Student: One residue on this target stands out to me: an arginine on a helix, facing an acidic side chain in the binder's first loop. The target is the OmpA/MotB domain protein from Marinobacter sp. ELB17, and the binder is a nanobody. Here are the two starting chains.
Target: MLADALKSFPDHLISIQGHSDSRSIAPALQSLYPTNWELSASRAASAVRVLREAGIDPSRMQAVGFADARPLVKEIDTVSRRKNRRIEVLLYPSQFKIKAYRPGGREPAR
Starting binder: QVQLQESGGGLVQAGGSLRLSCAASGSNIKFGELGWYRQAPGKQREFVAISANGRTAYAGSVKGRFTISRDNAKNTVYLQMNSLEPEDTAVYYCNVGFLSNEYWGQGTQVTVSA

Predicted starting complex, target first:
Amino acid sequence: MLADALKSFPDHLISIQGHSDSRSIAPALQSLYPTNWELSASRAASAVRVLREAGIDPSRMQAVGFADARPLVKEIDTVSRRKNRRIEVLLYPSQFKIKAYRPGGREPAR
Amino acid sequence: QVQLQESGGGLVQAGGSLRLSCAASGSNIKFGELGWYRQAPGKQREFVAISANGRTAYAGSVKGRFTISRDNAKNTVYLQMNSLEPEDTAVYYCNVGFLSNEYWGQGTQVTVSA
């Protein structure tokens, strides 16, 4: 399954990217998810936990939320909103690591 | 395919208790967003309870009386309903969010008589 495929590329980093539809978070749920940013990030984190339990090294993974900022389709009905509610998995070689900006000019370790 | 089957509904007198169960297959509820919704005749389906990421939330009308819980080993989510009132009469639906997909059960009837 997906985890088995990801194990075939042990030197690749994995970005797990969560996306929501454009609906606002219901007031009753806002204590858990104030906005679609928290919702999408939490769903990405859940996917990371699934992959970790399936044996993927956690050091290879990151969880990213995009809220409703990157829709696949224009939302006109229930079907189109469901298409935008998704988890995407991006796989790239570890030698393309992004350097972190740090105040004071120091670079992070590779 | 995720499939959900609710059970535990029935007829109960006001002040009584029921426990609803929702057995899941095809997903691991340990990582899921687990919810209960209800729909009374002629009304819109309304939120009752959610359990996600170690946290819970409840609709104001049931807070303090209803408790959502999960048993990951049985892949089952529960709704304990105490101090039932006639206004709690509805079809209760289990809802599971897993990997950004949403799944619904077929519902179980709860009827609370005065």
């Amino acid at each position: 399954m997906l985890a088995d495929a990801l194990k075939s590329f042990p030197d690749h980093l994995i970005s797990i990217q969560g996306h929501s539809d454009s609906r606002s978070i219901a007031p009753a749920l806002q204590s858990l998810y104030p906005t679609n940013w928290e919702l999408s990030a939490s769903r990405a984190a859940s996917a990371v936990r699934v992959l970790r339990e399936a044996g993927i090294d956690p050091s290879r993974m990151q969880a990213v939320g995009f809220a409703d900022a990157r829709p696949l389709v224009k939302e006109i009905d229930t079907v189109s909103r469901r298409k935008n509610r998704r988890i995407e998995v991006l796989l790239y070689p570890s030698q393309f690591k992004i350097k972190a900006y740090r105040p004071g000019g120091r670079e992070p370790a590779r | 395919q995720v499939q959900l089957q609710e059970s535990g509904g029935g007829l109960v007198q006001a002040g009584g208790s029921l426990r609803l169960s929702c057995a899941a297959s095809g997903s691991n509820i340990k990582f899921g967003e687990l919810g209960w919704y209800r729909q009374a005749p002629g009304k819109q389906r309304e939120f009752v309870a959610i359990s996600a990421n170690g946290r819970t939330a409840y609709a104001g009308s049931v807070k303090g009386r209803f408790t959502i819980s999960r048993d990951n080993a049985k892949n089952t989510v529960y709704l304990q309903m105490n101090s039932l009132e006639p206004e709690d009469t509805a079809v209760y639906y289990c809802n599971v969010g897993f990997l950004s997909n949403e799944y619904w059960g077929q519902g179980t009837q709860v009827t609370v008589s005065a």

Tutor: That arginine is R43 of the target, and its partner is E33 in the binder's CDR1. Numbers simply count along each chain, so they don't follow an antibody numbering scheme. In the starting model, E33 forms a salt bridge with R43 and an H-bond with the target's Y33. Nearby, the binder's K30 pairs with the target's E53, and F31 lies against the target's R49, V50 and E53. F47 and I50 cover the greasy patch around the target's A28 and L29, while CDR3 reaches V50, A47, R86 and I87. Everything here, from structures to binding effects, is computed; nothing has been measured in a laboratory.

Student: The first round is N28->D, in CDR1. What does N28 do beforehand?

Tutor: Very little: it only grazes the target's E53. The swap comes out ahead in the prediction, so D28 joins the parent. Yet D28 makes no steady contact of its own. The one gain is nearby, where the backbone of the binder's F31 now H-bonds to the target's S46. An acid near E53 isn't an obvious improvement, and the contacts don't really explain the result.

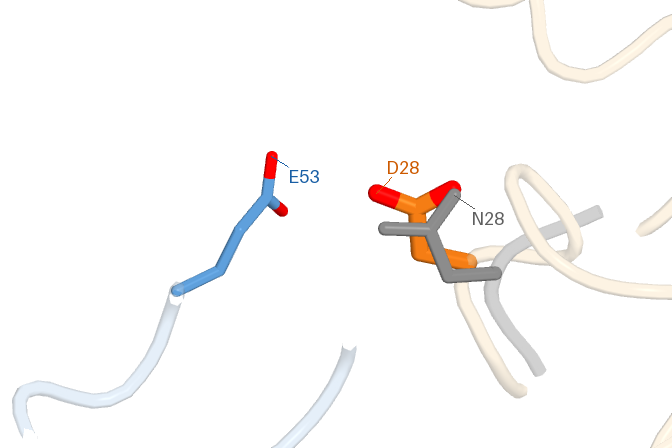
With the old side chain in gray, the new one in orange and the target in blue, this close-up shows N28->D near the target's E53. In every panel, a dashed line is a polar contact in that particular model; only those that persist from model to model count as bonds in the text.

Student: Next is A52->V in CDR2. Is A52 in contact with anything?

Tutor: It lightly brushes the target's L32 and Y33. The predicted effect is neutral, and the parent keeps A52. V52 brushes the same two residues, while N53 picks up an H-bond to the target's R49 and A57 settles against L32. Valine is only slightly larger than alanine, which probably explains why so little changes.

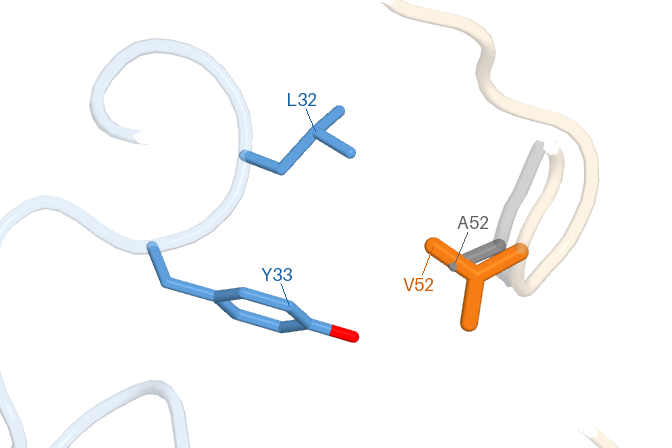
A52->V is shown beside the target's L32 and Y33.

Student: Then G97->W, in CDR3. Glycine has no side chain, so what is there to lose?

Tutor: No steady contact with the target, at least. The calculation favors this swap, and W97 enters the parent. The new side chain lies against the target's R43, which E33 now also packs against, although S100 lets go of the target's R86. A likely reason is that a broad aromatic ring offers the arginine a large surface where glycine offers none.

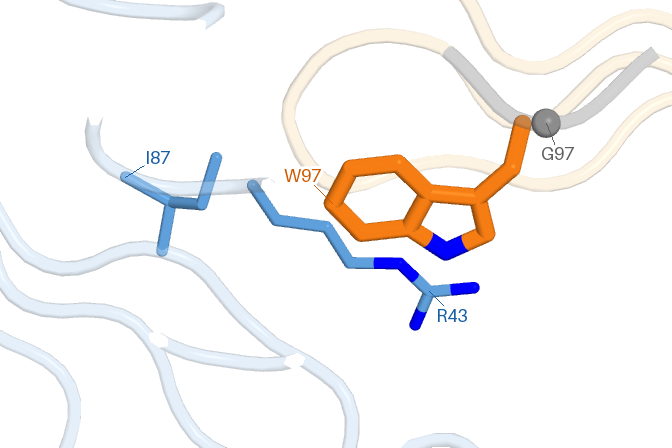
G97->W is shown with the target's R43 and I87.

Student: What about T56->R, back in CDR2?

Tutor: T56 scarcely meets the target's L32. By the score, the swap is neither superior nor inferior, so T56 stays. R56 touches L32 just as lightly. The added length and positive charge apparently find no partner, which would fit the flat result.

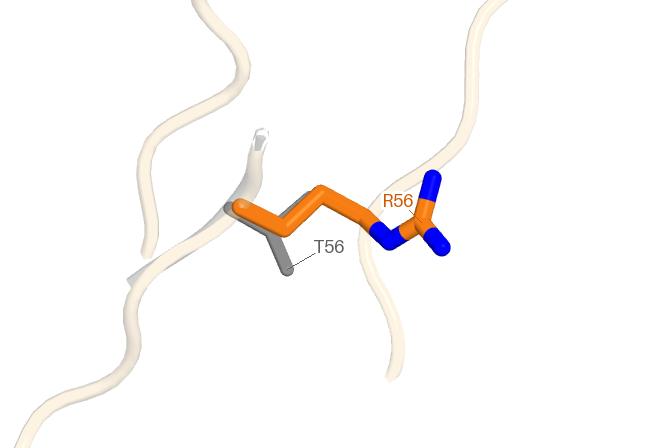
T56->R is shown at a spot where no target residue is close enough to be drawn.

Student: The next round is L99->F in CDR3. What does the leucine hold?

Tutor: It packs on the target's A47 and V50. The phenylalanine is predicted to be beneficial, and it becomes part of the parent. F99 keeps both contacts and adds the target's L2 and L51, while S100 now rests on I87. The larger, greasy ring probably covers more of this nonpolar patch.

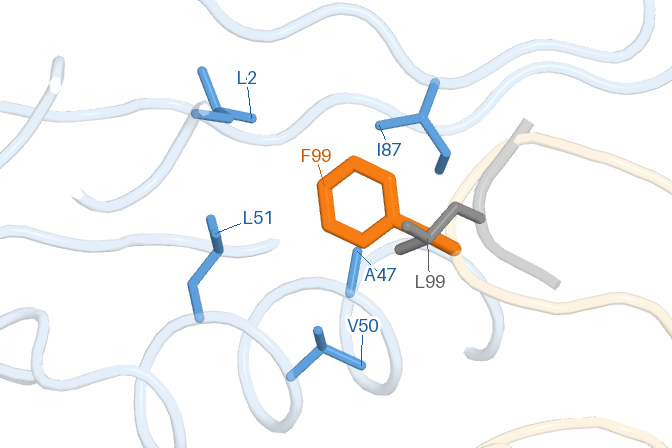
L99->F is shown among the target's L2, A47, V50, L51 and I87.

Student: Now the residue we opened on: E33->M. What does E33 hold in the current parent?

Tutor: It still has its salt bridge with the target's R43 and its H-bond to Y33, and it packs on both. The swap falls far behind in the prediction, so E33 remains. M33 does pack on the target's Y33, S42, R43 and S46, and N53 gains an H-bond to S46. But the charge pairing with R43 is gone, and so is the salt bridge between the binder's K30 and the target's E53. Greasy contact seems a poor substitute for a negative charge facing an arginine.

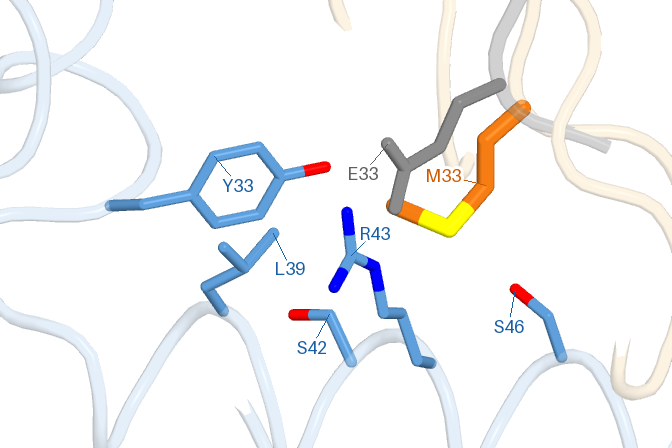
E33->M is shown with the target's Y33, L39, S42, R43 and S46.

Student: S100->W puts a big ring at the end of CDR3. What is the serine touching?

Tutor: It packs on the target's I87. The tryptophan is inferior by the score, and S100 is kept. W100 reaches both I87 and L2, so it makes more contact, not less. Perhaps the spot is too tight for such a bulky side chain, though the contact list doesn't show a clash.

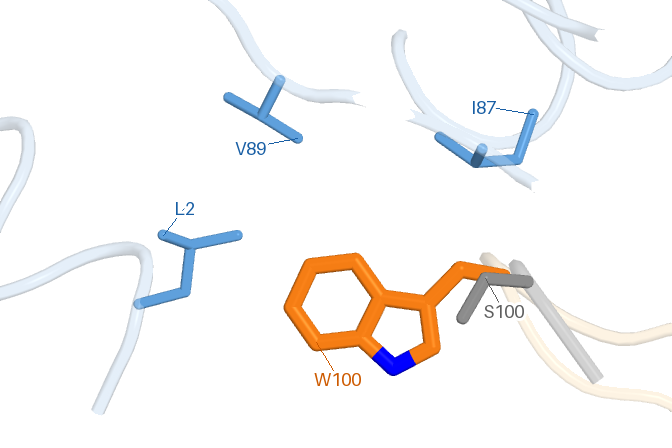
S100->W is shown near the target's L2, I87 and V89.

Student: Y58->T takes a ring away from CDR2. Does Y58 matter to the target?

Tutor: In the model it only skims A28. Removing the ring is predicted to be neutral, and the parent is unchanged. T58 skims A28 in the same way. A side chain that makes so little contact probably has little to lose when it shrinks.

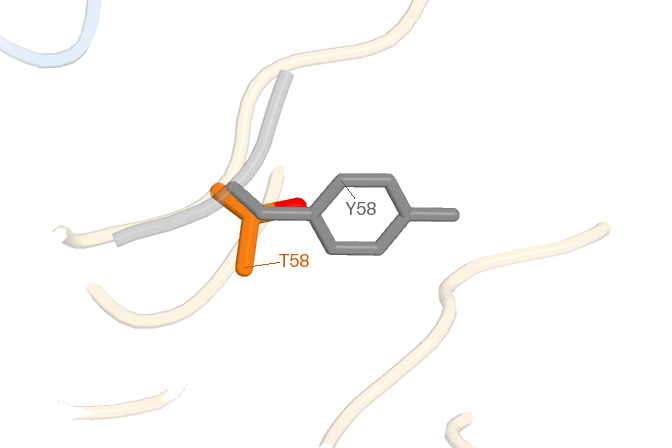
Y58->T is shown at a position with no target residue near enough to be drawn.

Student: A57->D adds a charge in CDR2. What surrounds A57?

Tutor: The target's A28, S31 and L32, all touched lightly. The calculation strongly disfavors the swap, so A57 stays. That may seem surprising, because D57 gains an H-bond to the target's S31 and packs on L32, which I50 now reaches too. In exchange, R55 loses its packing on L32. One plausible cost is placing a charge, which prefers water, against greasy leucine.

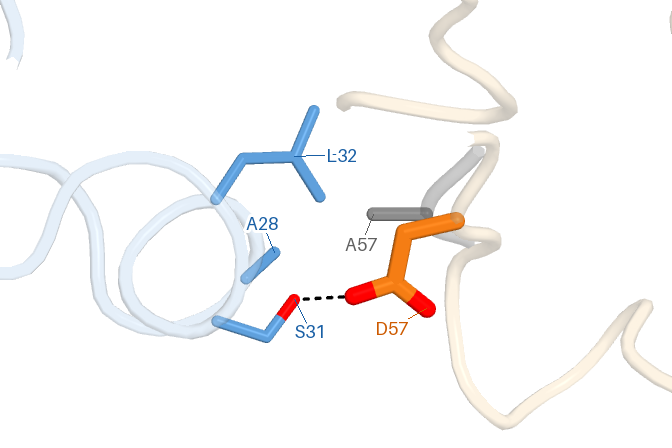
A57->D is shown beside the target's A28, S31 and L32.

Student: N53->D keeps almost the same shape but adds a negative charge. What is N53 doing?

Tutor: It H-bonds to the target's S42. The predicted effect is close to nil, and N53 is retained. D53 forms a salt bridge with the target's R49, but E33 loses its H-bond and packing with the target's Y33, and R55 loses its H-bond to the backbone of S31. The gain and the losses may roughly cancel.

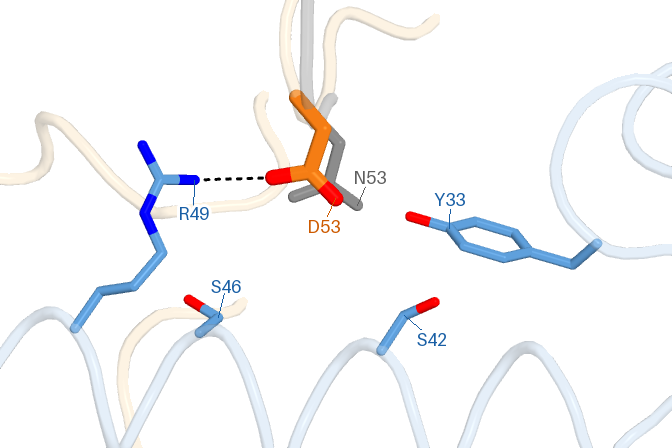
N53->D is shown with the target's Y33, S42, S46 and R49.

Student: Position 58 comes up again, this time as Y58->M. Does a flexible, greasy side chain do anything different there?

Tutor: The tyrosine it replaces still only grazes the target's A28. The prediction puts the two level, so Y58 stays. M58 grazes A28 as well. With threonine giving the same result, this position looks tolerant, presumably because it sits at the margin of the contact.

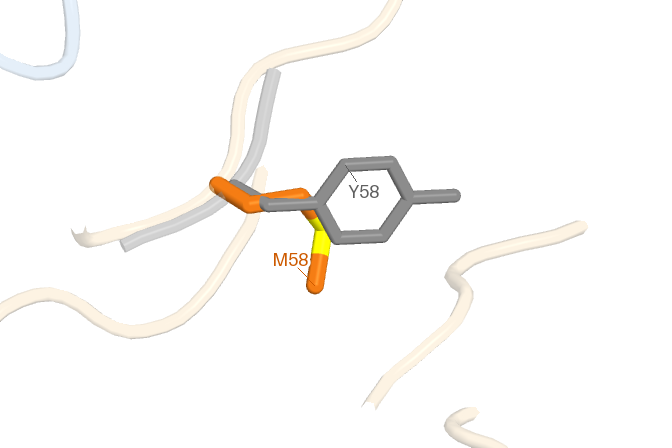
Y58->M is shown at the same position, again with no target residue close enough to be drawn.

Student: And S100->N? That is a much smaller step than tryptophan.

Tutor: S100 is packing on the target's I87, as before. Asparagine is predicted to be neutral, and the parent keeps its serine. N100 packs on I87 too. Its modest size would explain why it fits where tryptophan fares worse.

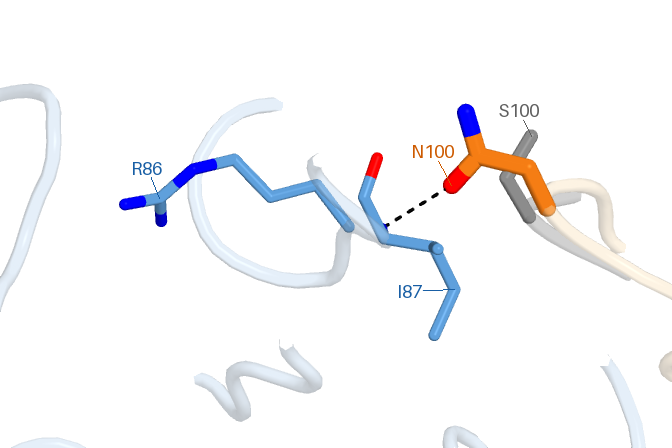
S100->N is shown near the target's R86 and I87.

Student: F31->Y adds just a hydroxyl in CDR1. What is F31 packed against?

Tutor: The target's R49, V50 and E53. The swap makes no real difference by the score, so F31 remains. Y31 holds all three contacts and adds an H-bond to E53. That extra bond earns no visible advantage, possibly because the hydroxyl also has to give up water to make it.

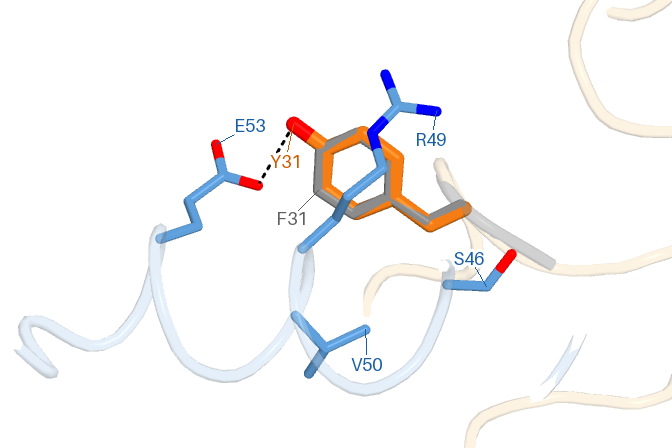
F31->Y is shown with the target's S46, R49, V50 and E53.

Student: E33->K reverses the charge opposite R43. What is at stake?

Tutor: The salt bridge with R43, the H-bond to the target's Y33 and the packing on both. The swap is predicted to be severely deleterious, and E33 stays. The modelling doesn't even settle on a reliable placement for the complex, so there are no new contacts to read. Two positive charges facing each other should repel, which fits the result, as does methionine's poor showing without any charge.

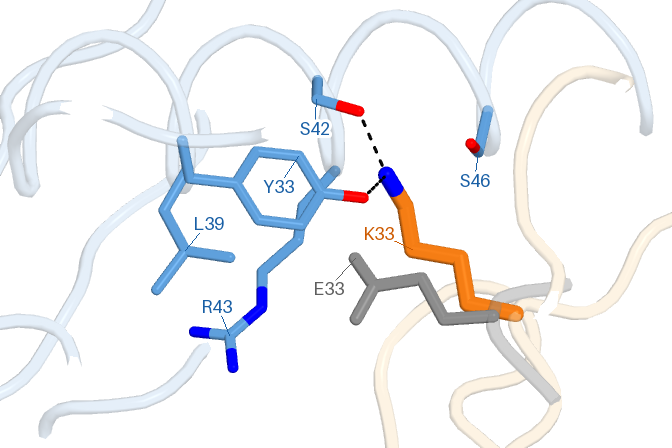
E33->K is shown with the target's Y33, L39, S42, R43 and S46.

Student: W97->Y swaps one aromatic for a smaller one. What does W97 touch now?

Tutor: It packs on two target arginines, R43 and R85. Tyrosine comes out behind in the prediction, so W97 holds its place. Y97 still packs on R43 but not on R85. The binder's E102 also loses its salt bridge with R85, and N53 its H-bond to S42. The smaller ring probably can't span both arginines.

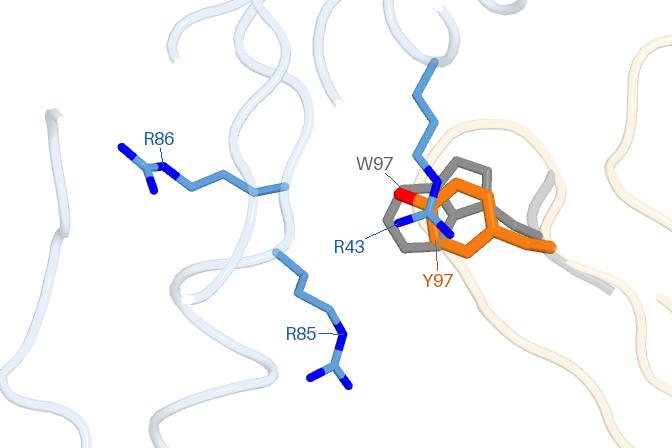
W97->Y is shown with the target's R43, R85 and R86.

Student: R55->K keeps the positive charge in CDR2. What does the arginine contribute?

Tutor: Its side chain H-bonds to the backbone of the target's S31 and packs on L32. The lysine is predicted to be neutral, and R55 is kept. K55 loses the H-bond but still packs on L32. That contact may be the more useful part, since both side chains provide it.

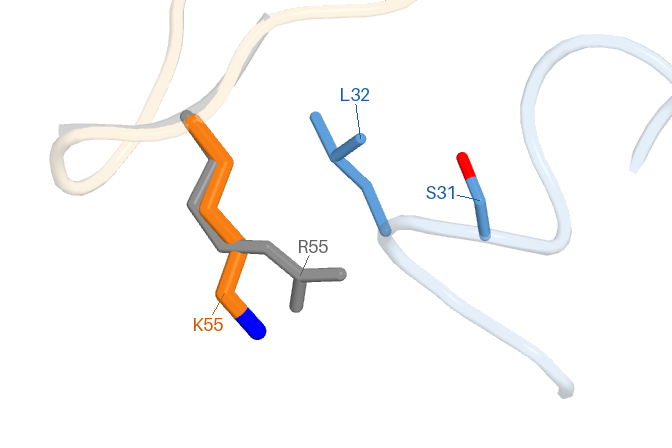
R55->K is shown beside the target's S31 and L32.

Student: F98->Y is another added hydroxyl, this time in CDR3. Where does F98 sit?

Tutor: Against the target's V50. The calculation sees no meaningful difference, so F98 stays. Y98 packs on V50 as well and finds no new partner. The shared aromatic ring probably does most of the work.

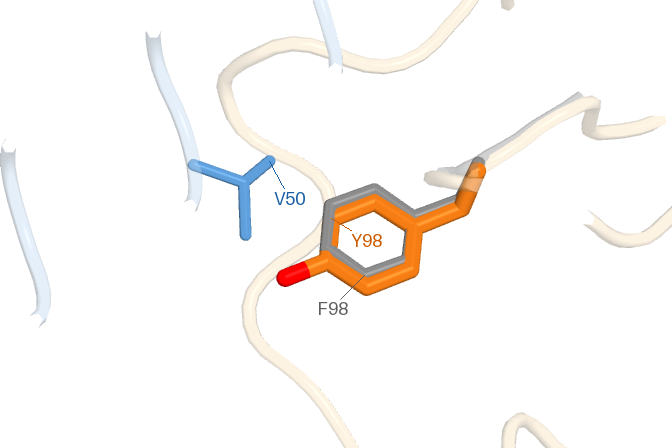
F98->Y is shown against the target's V50.

Student: A52->R returns to the spot where valine was tried. What might a long, charged side chain find?

Tutor: The alanine only brushes the target's L32 and Y33. Arginine is disfavored by the calculation, and A52 remains. R52 H-bonds to the target's Y33 and S42 and packs on Y33, while N53 trades its H-bond to S42 for one to R49. On paper that looks like a gain, so the contacts don't explain the drop.

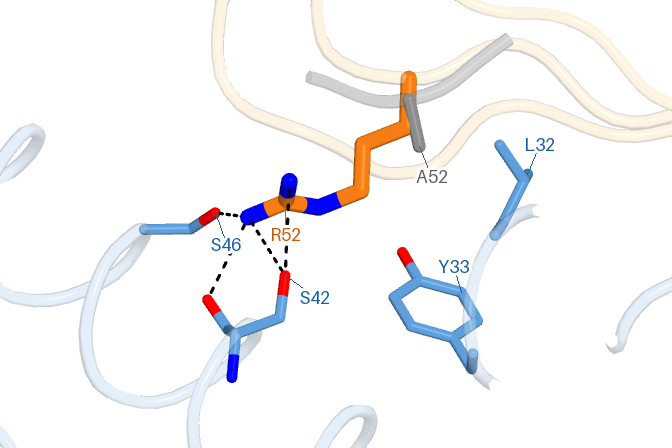
A52->R is shown with the target's L32, Y33, S42 and S46.

Student: And S100->D, a small acid at the end of CDR3?

Tutor: The serine it replaces packs on the target's I87. The predicted effect is negligible, so the parent stands. D100 packs on I87 too, without forming a salt bridge. Like asparagine, it is modest in size, which seems to be what this spot accepts.

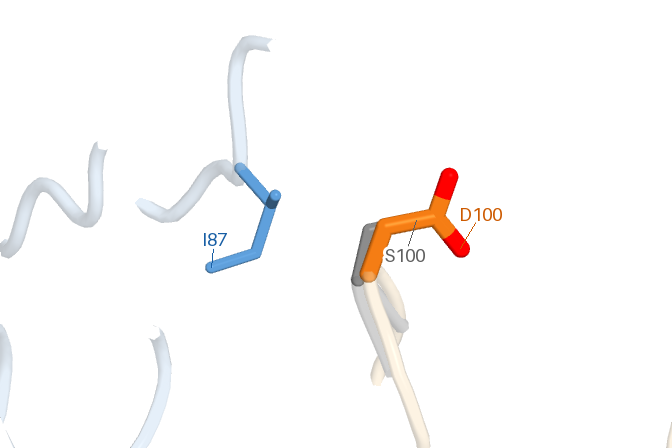
S100->D is shown near the target's I87.

Student: So which design is best overall?

Tutor: The one carrying N28->D, G97->W and L99->F. It is predicted to be far superior to the starting binder, and its modelled interface is confident.
Final binder: QVQLQESGGGLVQAGGSLRLSCAASGSDIKFGELGWYRQAPGKQREFVAISANGRTAYAGSVKGRFTISRDNAKNTVYLQMNSLEPEDTAVYYCNVWFFSNEYWGQGTQVTVSA

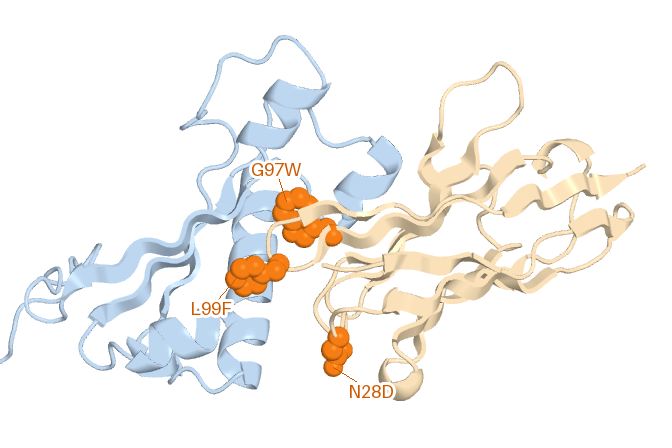
The whole final complex is shown with the target in pale blue, the binder in pale orange and the changed side chains as orange spheres.

Student: What does this target want from a binder, then?

Tutor: The predictions favor an acid at binder position 33, facing the target's R43 and Y33; both the neutral and the positive replacement are heavily penalized. They favor a broad tryptophan at 97, lying across R43 and R85, and phenylalanine at 99, filling the greasy patch of L2, A47, V50 and L51. Aromatics also suit 31 and 98, where phenylalanine and tyrosine score alike.

Student: And the quieter positions?

Tutor: Keep 100 modest in size, since serine, asparagine and aspartate are level but tryptophan loses. Keep 57 small and uncharged, as aspartate is costly there. At 52, alanine and valine are equivalent, but arginine is worse. Position 53 accepts asparagine or aspartate, 55 accepts arginine or lysine, and 56 and 58 tolerate the swaps tried. Aspartate is preferred at 28, for reasons the contacts leave unclear. K30, F47, I50 and E102 also make contacts in the final model, but no swap tests them directly. Above all, don't simply count contacts: several swaps gain some and still lose ground in the prediction.